User: What surface does this nanobody cover on its target, a lysozyme inhibitor LprI family protein from Pseudoalteromonas?

Target: MKLLPLLLILFTLDVNASCNDSVDQIGYRICIAQKAEATQKAVEKEQARLLNKIKSWEQEPEFRNETIKLFEKAVKSFESYKQHQCDYEWSAAAGGNGGSSMAASCMIKLNSQYLDFLKTQLGWYESY

Starting nanobody: EVQLVESGGGLVQAGGSLRLSCVASGIITGFSSMAWYRQPPGNERDWVATINSESTSYADSVKGRFTVSRDNAKNTLYLQMNSLEPEDTATYYCWDKLYDIWGQGTLVTVSS

Structure prediction before any mutation:
């Protein structure tokens, strides 16, 4: 029964093909912007999870509180760096139509790398 | 559907105030840079103000009179315009940098 697998493949290709070259330039821009937003939501979710893990960390309050402060500083520093870096990459289009796609791609890359850091750090505070 | 819709334009006397709104639908705006532009009659579209997650910035011609702000819970961008001058007469547009989309514009007319 090849027809059902072909239908599943078509649905899989549509999901996997989001932002591929089957869309026009406007469709590509919207798709990659939505993907960038999805990575931003994922970062914010994992930051909240990690902060909660640190707050629940079974450690002396002095060390726990200092770790919270430094984590919040790291969060702010990442957001600031990302904003400046992606504005810089946006500007490389010199007002051309590709600037927003470059900014979105920049966000996706930086957020994806940062998500890997956050997920690793969740394991640091696993309860005993 | 991804779109921006401006409102709040109208006729106002010089020295008056007006607040513009731009509602973003289908967009999460808490991080994205957004801006106001304006197009005076017979002229090109000029940058007015930008807001991002870090800061705001303004064209010299509106500094101290205009304030851009954002309500992320409502996905709404605002432009508070005070001490309006006839030179502020224009169609005002909001723009989202990430999506590179524009609203339809709202007309502001400042009479002397």

Advisor: It covers a helical face. CDR1 lies near the target's E37 and Q83, CDR2 near S80 and Q83, and CDR3 across A33, D87, W90 and A104. Numbering is sequential along each chain, with no antibody scheme. All structures and effects here come from computed predictions, not measurements. Each mutant is compared with the parent sequence, the best nanobody so far.

User: What does Y99Q in CDR3 do?

Advisor: Y99 rests against the target's I30, A33, Q34 and E37, and hydrogen bonds to E37. The mutant is a much poorer predicted binder, with no reliable placement on the target. Glutamine can hydrogen bond, but probably cannot replace the ring's broad packing.

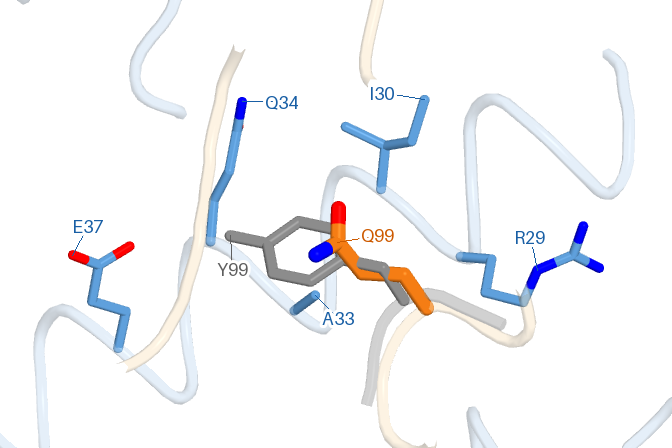
Y99Q near the target's I30, A33, Q34 and E37, with the old side chain gray, the new one orange and target residues blue. Each close-up shows one of several predicted models, with close polar atoms joined by dashes; the text follows the consensus of the predictions, so the two can differ.

User: And T29I, F31P and D100Y together?

Advisor: In CDR1, T29 grazes the target's E37, while F31 lies against Q40, K82, Q83 and M107. D100, in CDR3, meets the target's R29. Together they give a far poorer predicted binder that finds no dependable pose. No single mutation can be blamed.

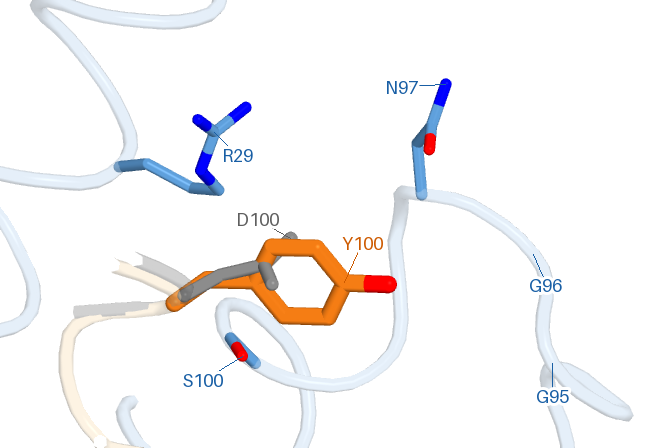
D100Y, overlaid on the parent's pose, near the target's R29, N97 and S100.

User: What about F31I alone?

Advisor: This removes the ring that reaches the target's Q40, K82, Q83 and M107. The result is about as good a predicted binder as the parent sequence, which is kept. Isoleucine touches E37 and Q40 instead, suggesting that a smaller hydrophobic group can serve here.

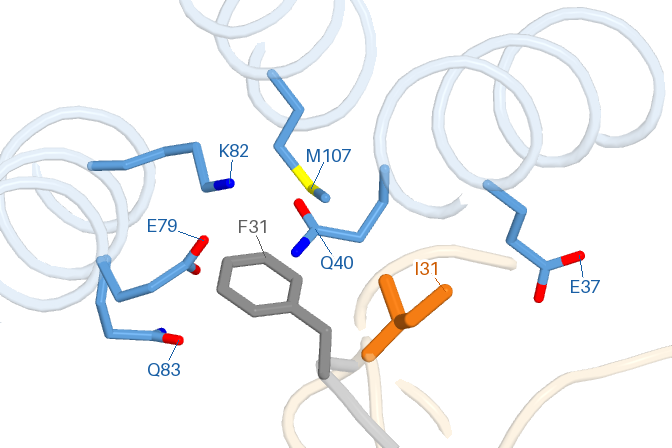
F31I among the target's E37, Q40, K82, Q83 and M107.

User: How does D100T fare?

Advisor: D100's one contact is with the target's R29. Threonine makes this a much poorer predicted binder, with no trustworthy pose. Lost charge attraction or an altered CDR3 shape may contribute, but so small a contact hardly explains the drop.

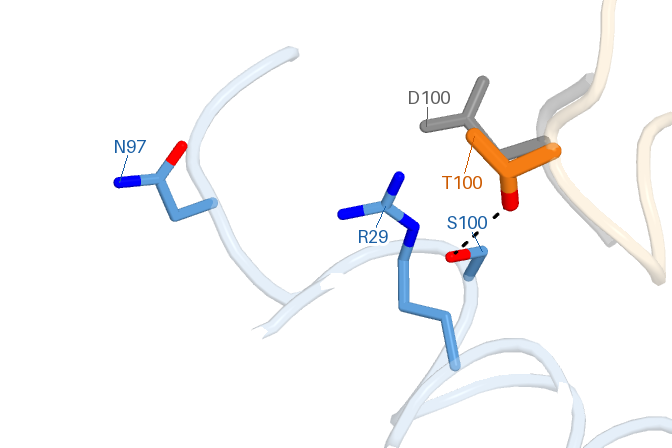
D100T beside the target's R29, N97 and S100.

User: What happens with S33P in CDR1?

Advisor: The binder's S33 hydrogen bonds to the target's Q83. With proline, it is a poorer predicted binder. P33 only brushes Q83, and the binder's L98 loses contact with the target's A33. The missing hydroxyl is a likely cause, perhaps alongside a stiffer backbone.

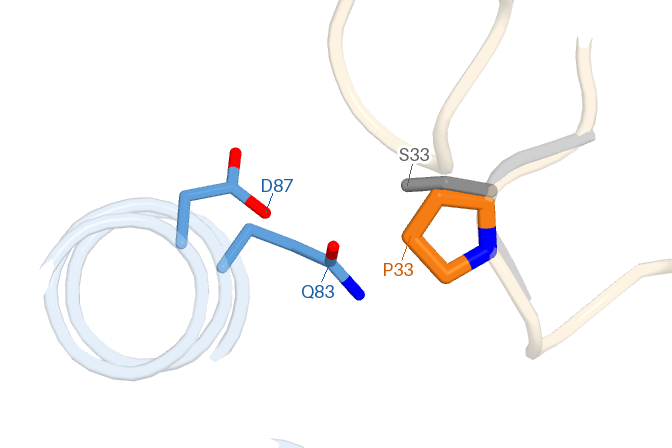
S33P near the target's Q83 and D87.

User: And S53R in CDR2?

Advisor: S53 also hydrogen bonds to the target's Q83. This mutant is a better predicted binder and becomes the parent sequence. Arginine trades that bond for salt bridges to the target's E44 and E79. Its length and positive charge appear to suit this acidic pair.

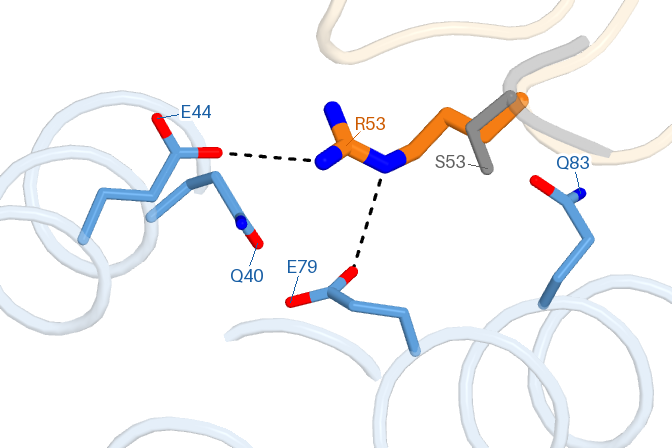
S53R with the target's Q40, E44, E79 and Q83.

User: What does L98H do in CDR3?

Advisor: L98 sits on a hydrophobic patch formed by the target's A33, A36, A104 and M107. Histidine yields a far poorer predicted binder that cannot be placed with confidence. A polar ring probably fits badly among these methyl groups and methionine.

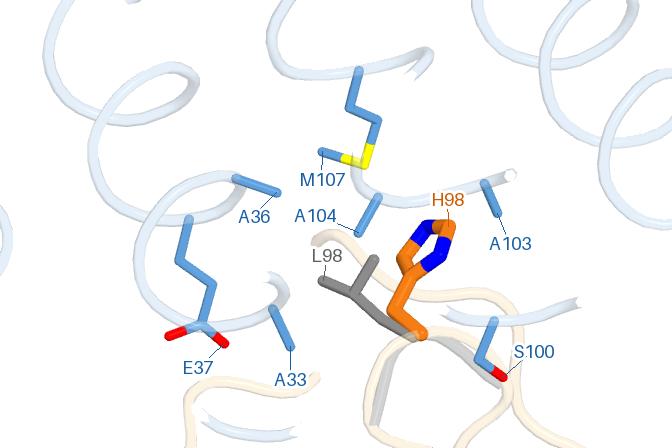
L98H, overlaid on the parent's pose, by the target's A33, A36, A104 and M107.

User: How about D100P?

Advisor: In this parent, D100 only skims the target's R29 and S100. The mutant is a much poorer predicted binder, and its pose is uncertain. As with threonine, the contacts explain little; aspartate may matter for the loop's shape or local charge.

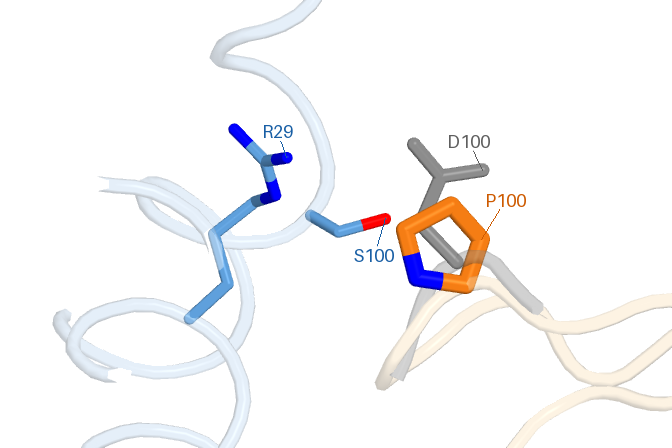
D100P near the target's R29 and S100.

User: What comes of I28R in CDR1?

Advisor: I28 lies against the target's E37 and K41, and its backbone hydrogen bonds to E37. The change produces a poorer predicted binder. Arginine keeps those contacts and adds salt bridges to E37 and E44, but brings positive charge close to K41. The binder's F31 shifts from K41 and E44 toward A36 and M107, and its E54 loses a hydrogen bond to H84. Repulsion and rearrangement may outweigh the new bridges.

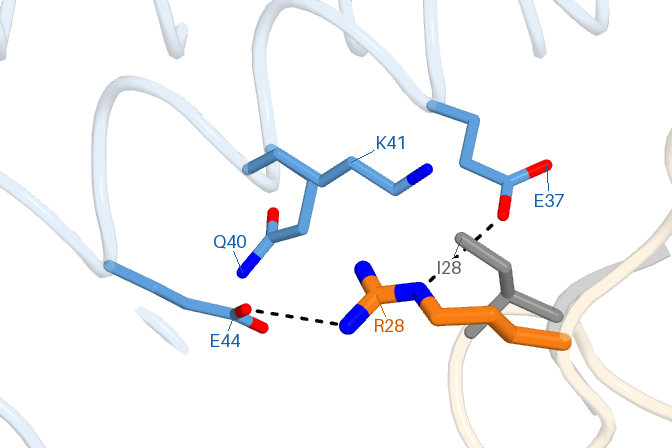
I28R among the target's E37, Q40, K41 and E44.

User: And S33T?

Advisor: S33 still supplies its hydrogen bond to the target's Q83. The mutant is neither a better nor a poorer predicted binder, so serine stays. Threonine makes the same bond, and its extra methyl seems to be tolerated.

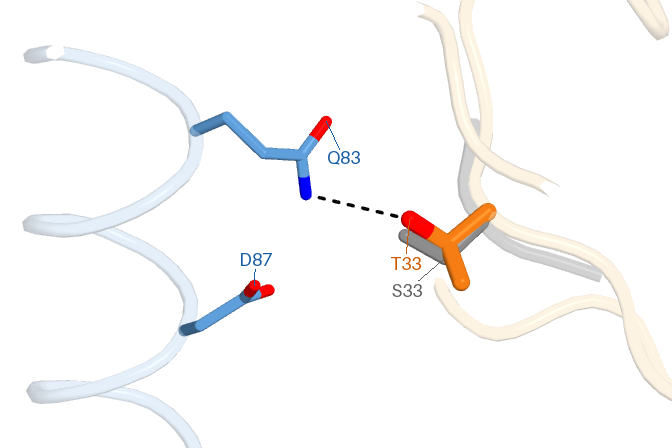
S33T next to the target's Q83 and D87.

User: What does E54I do in CDR2?

Advisor: E54 hydrogen bonds to the target's S80 and H84. Isoleucine makes a better predicted binder, which is carried forward. It nestles against E79, S80, Q83 and H84. Even polar residues offer carbon surfaces to pack against, and removing a negative charge near the target's E79 may also help.

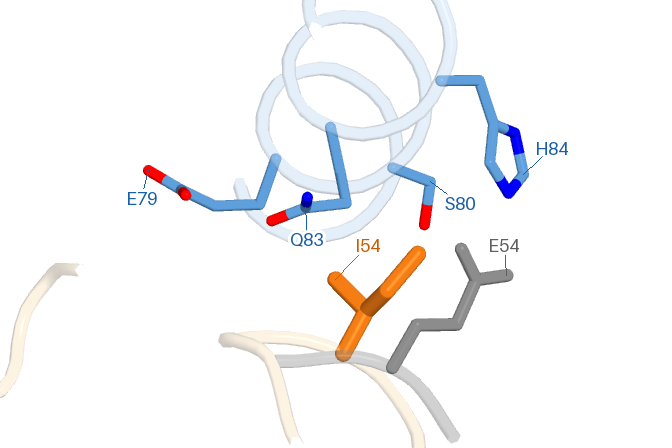
E54I with the target's E79, S80, Q83 and H84.

User: What about G30R, S33T and K97R together?

Advisor: G30 in CDR1 scarcely reaches the target's E37, and S33 bonds to Q83. K97 in CDR3 forms a salt bridge with D87, leans on W90 and hydrogen bonds through its backbone to the target's S100. The combination is a better predicted binder, and all three enter the parent sequence.

The binder's R30 gains a salt bridge to E44, T33 keeps the Q83 bond, and R97 retains lysine's contacts while also packing against D87. Its D100 now rests on the target's S100. Since S33T alone changes little, the arginines are the likelier contributors, though neither is isolated.

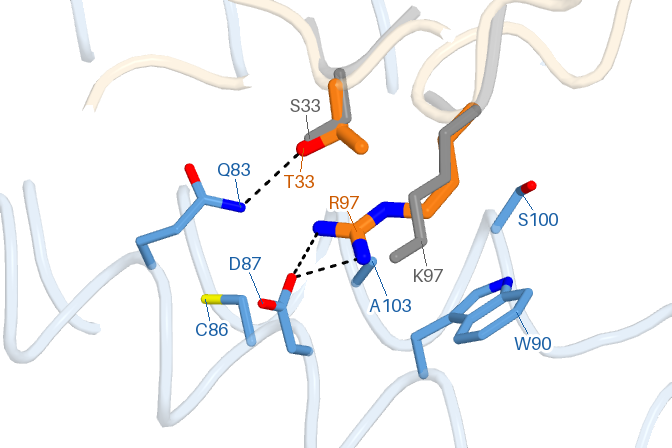
K97R and S33T near the target's Q83, D87, W90 and S100.

User: How does Y99D fare?

Advisor: Y99 still covers the target's I30, A33, Q34 and E37, bonding to E37. Aspartate leaves a far poorer predicted binder with no settled pose. Like glutamine, it lacks the ring, and it would probably repel E37 as well.

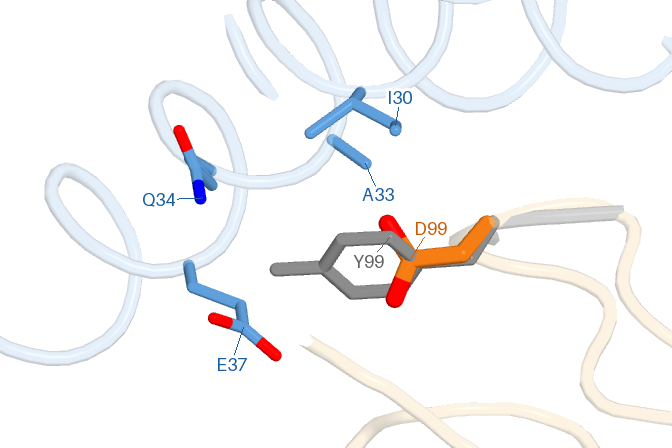
Y99D, overlaid on the parent's pose, by the target's I30, A33, Q34 and E37.

User: And R30G, R53S and I54V together?

Advisor: The binder's R30 pairs with the target's E44, R53 pairs with E44 and E79, and I54 contacts E79, S80, Q83 and H84. This is a much poorer predicted binder. G30 holds no steady contact, S53 hydrogen bonds to E79 and Q83, and V54 no longer reaches H84. Losing both bridges to E44 is a plausible cause, but it cannot be separated from the reduced packing.

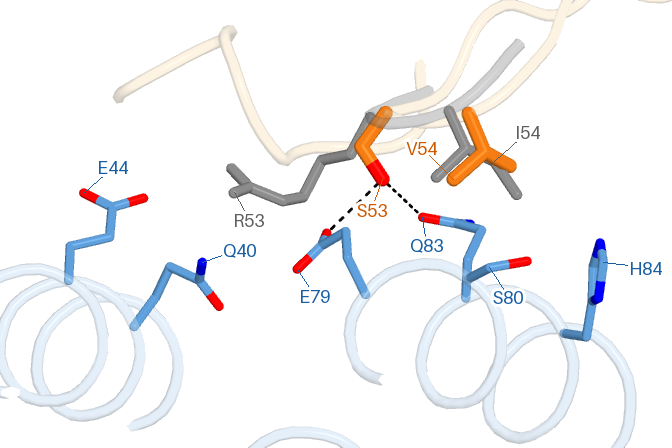
I54V and R53S near the target's E44, E79, Q83 and H84.

User: What happens with T33I?

Advisor: T33 offers its hydroxyl to the target's Q83. With isoleucine, the nanobody is a far poorer predicted binder. It adopts a different pose, where I33 just grazes the target's W90 and G95. Serine and threonine both work here while proline and isoleucine fall short, which points to the hydroxyl.

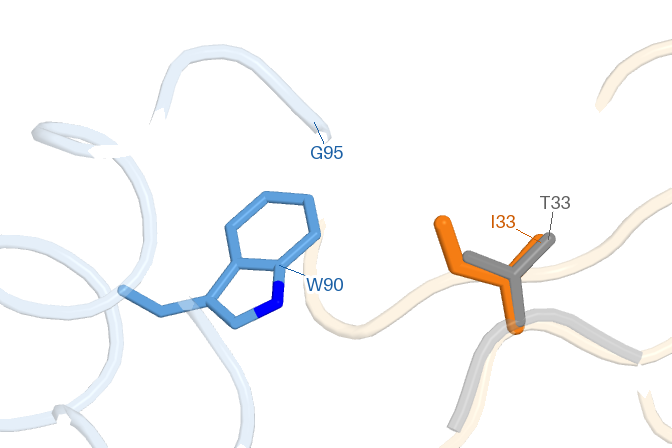
T33I near the target's W90 and G95, with the old binder overlaid on the new pose.

User: What does R53S do by itself?

Advisor: It removes R53's salt bridges to the target's E44 and E79. The mutant is a comparable predicted binder, and the parent sequence keeps arginine. Serine bonds to Q83 again. The arginine's earlier advantage apparently depends on context, perhaps because the binder's R30 now also pairs with E44. This reversal alone therefore doesn't explain the drop seen alongside R30G and I54V.

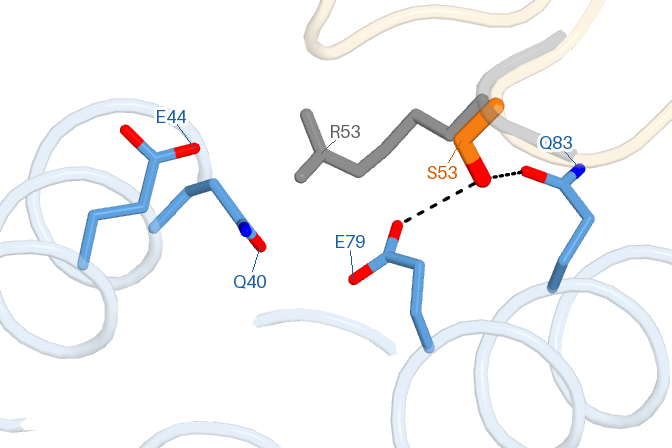
R53S with the target's Q40, E44, E79 and Q83.

User: How about I28T, F31Y and D100E together?

Advisor: I28 touches the target's E37 through packing and a backbone hydrogen bond. F31 now lies along E37, Q40, K41 and E44, and D100 contacts the target's S100. The three give a poorer predicted binder.

T28 keeps only the backbone bond, Y31 adds a hydrogen bond to E44, and E100 reaches the target's R29 and bonds to S100. The binder's L98 loses contact with A36. The new polar contacts may not repay the lost packing, but the individual effects are unknown.

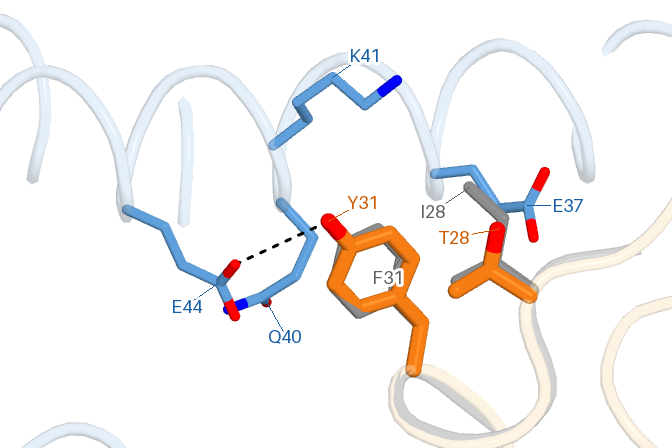
F31Y and I28T among the target's E37, Q40, K41 and E44.

User: And N52L in CDR2?

Advisor: N52 rests against the target's Q83. Leucine makes the nanobody a much poorer predicted binder, without a convincing pose. That lone contact doesn't account for it, though asparagine's polar amide may support the loop or the surroundings of Q83.

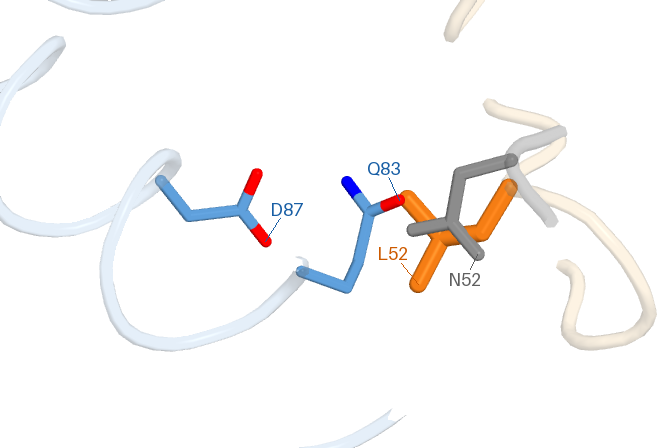
N52L, overlaid on the parent's pose, near the target's Q83 and D87.

User: Which sequence is best overall?

Advisor: The parent sequence carrying G30R, S33T, S53R, E54I and K97R. It is a far better predicted binder than the start, and its interface is modelled with confidence.

Final nanobody: EVQLVESGGGLVQAGGSLRLSCVASGIITRFSTMAWYRQPPGNERDWVATINRISTSYADSVKGRFTVSRDNAKNTLYLQMNSLEPEDTATYYCWDRLYDIWGQGTLVTVSS

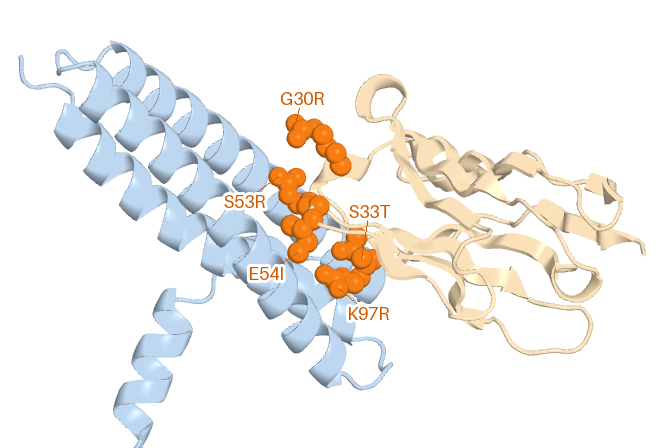
The final complex, with the target pale blue, the binder pale orange and side chains that differ from the start as orange spheres.

User: What does this target want from a binder?

Advisor: The predictions favor a CDR3 with leucine at 98 on the target's alanine-rich patch and tyrosine at 99 across I30, A33, Q34 and E37. A positive side chain at binder position 97 meets D87, and both it and the binder's W95 lie against W90.

Around the target's Q83, they favor a small hydroxyl-bearing residue at binder position 33, asparagine at 52 and hydrophobic isoleucine at 54. Arginines at 30 and 53 complement the acidic E44 and E79 region, although the one at 53 is dispensable in the final design. Nonpolar side chains at 28 and 31 cover the helix around the target's E37.

The changes to avoid, on these predictions, are a polar ring at 98, losing the aromatic ring at 99, dropping the hydroxyl at 33, and arginine at 28 beside the target's K41. The binder's N52 and D100 are also best kept, since their sparse contacts understate how poorly the tested replacements fare.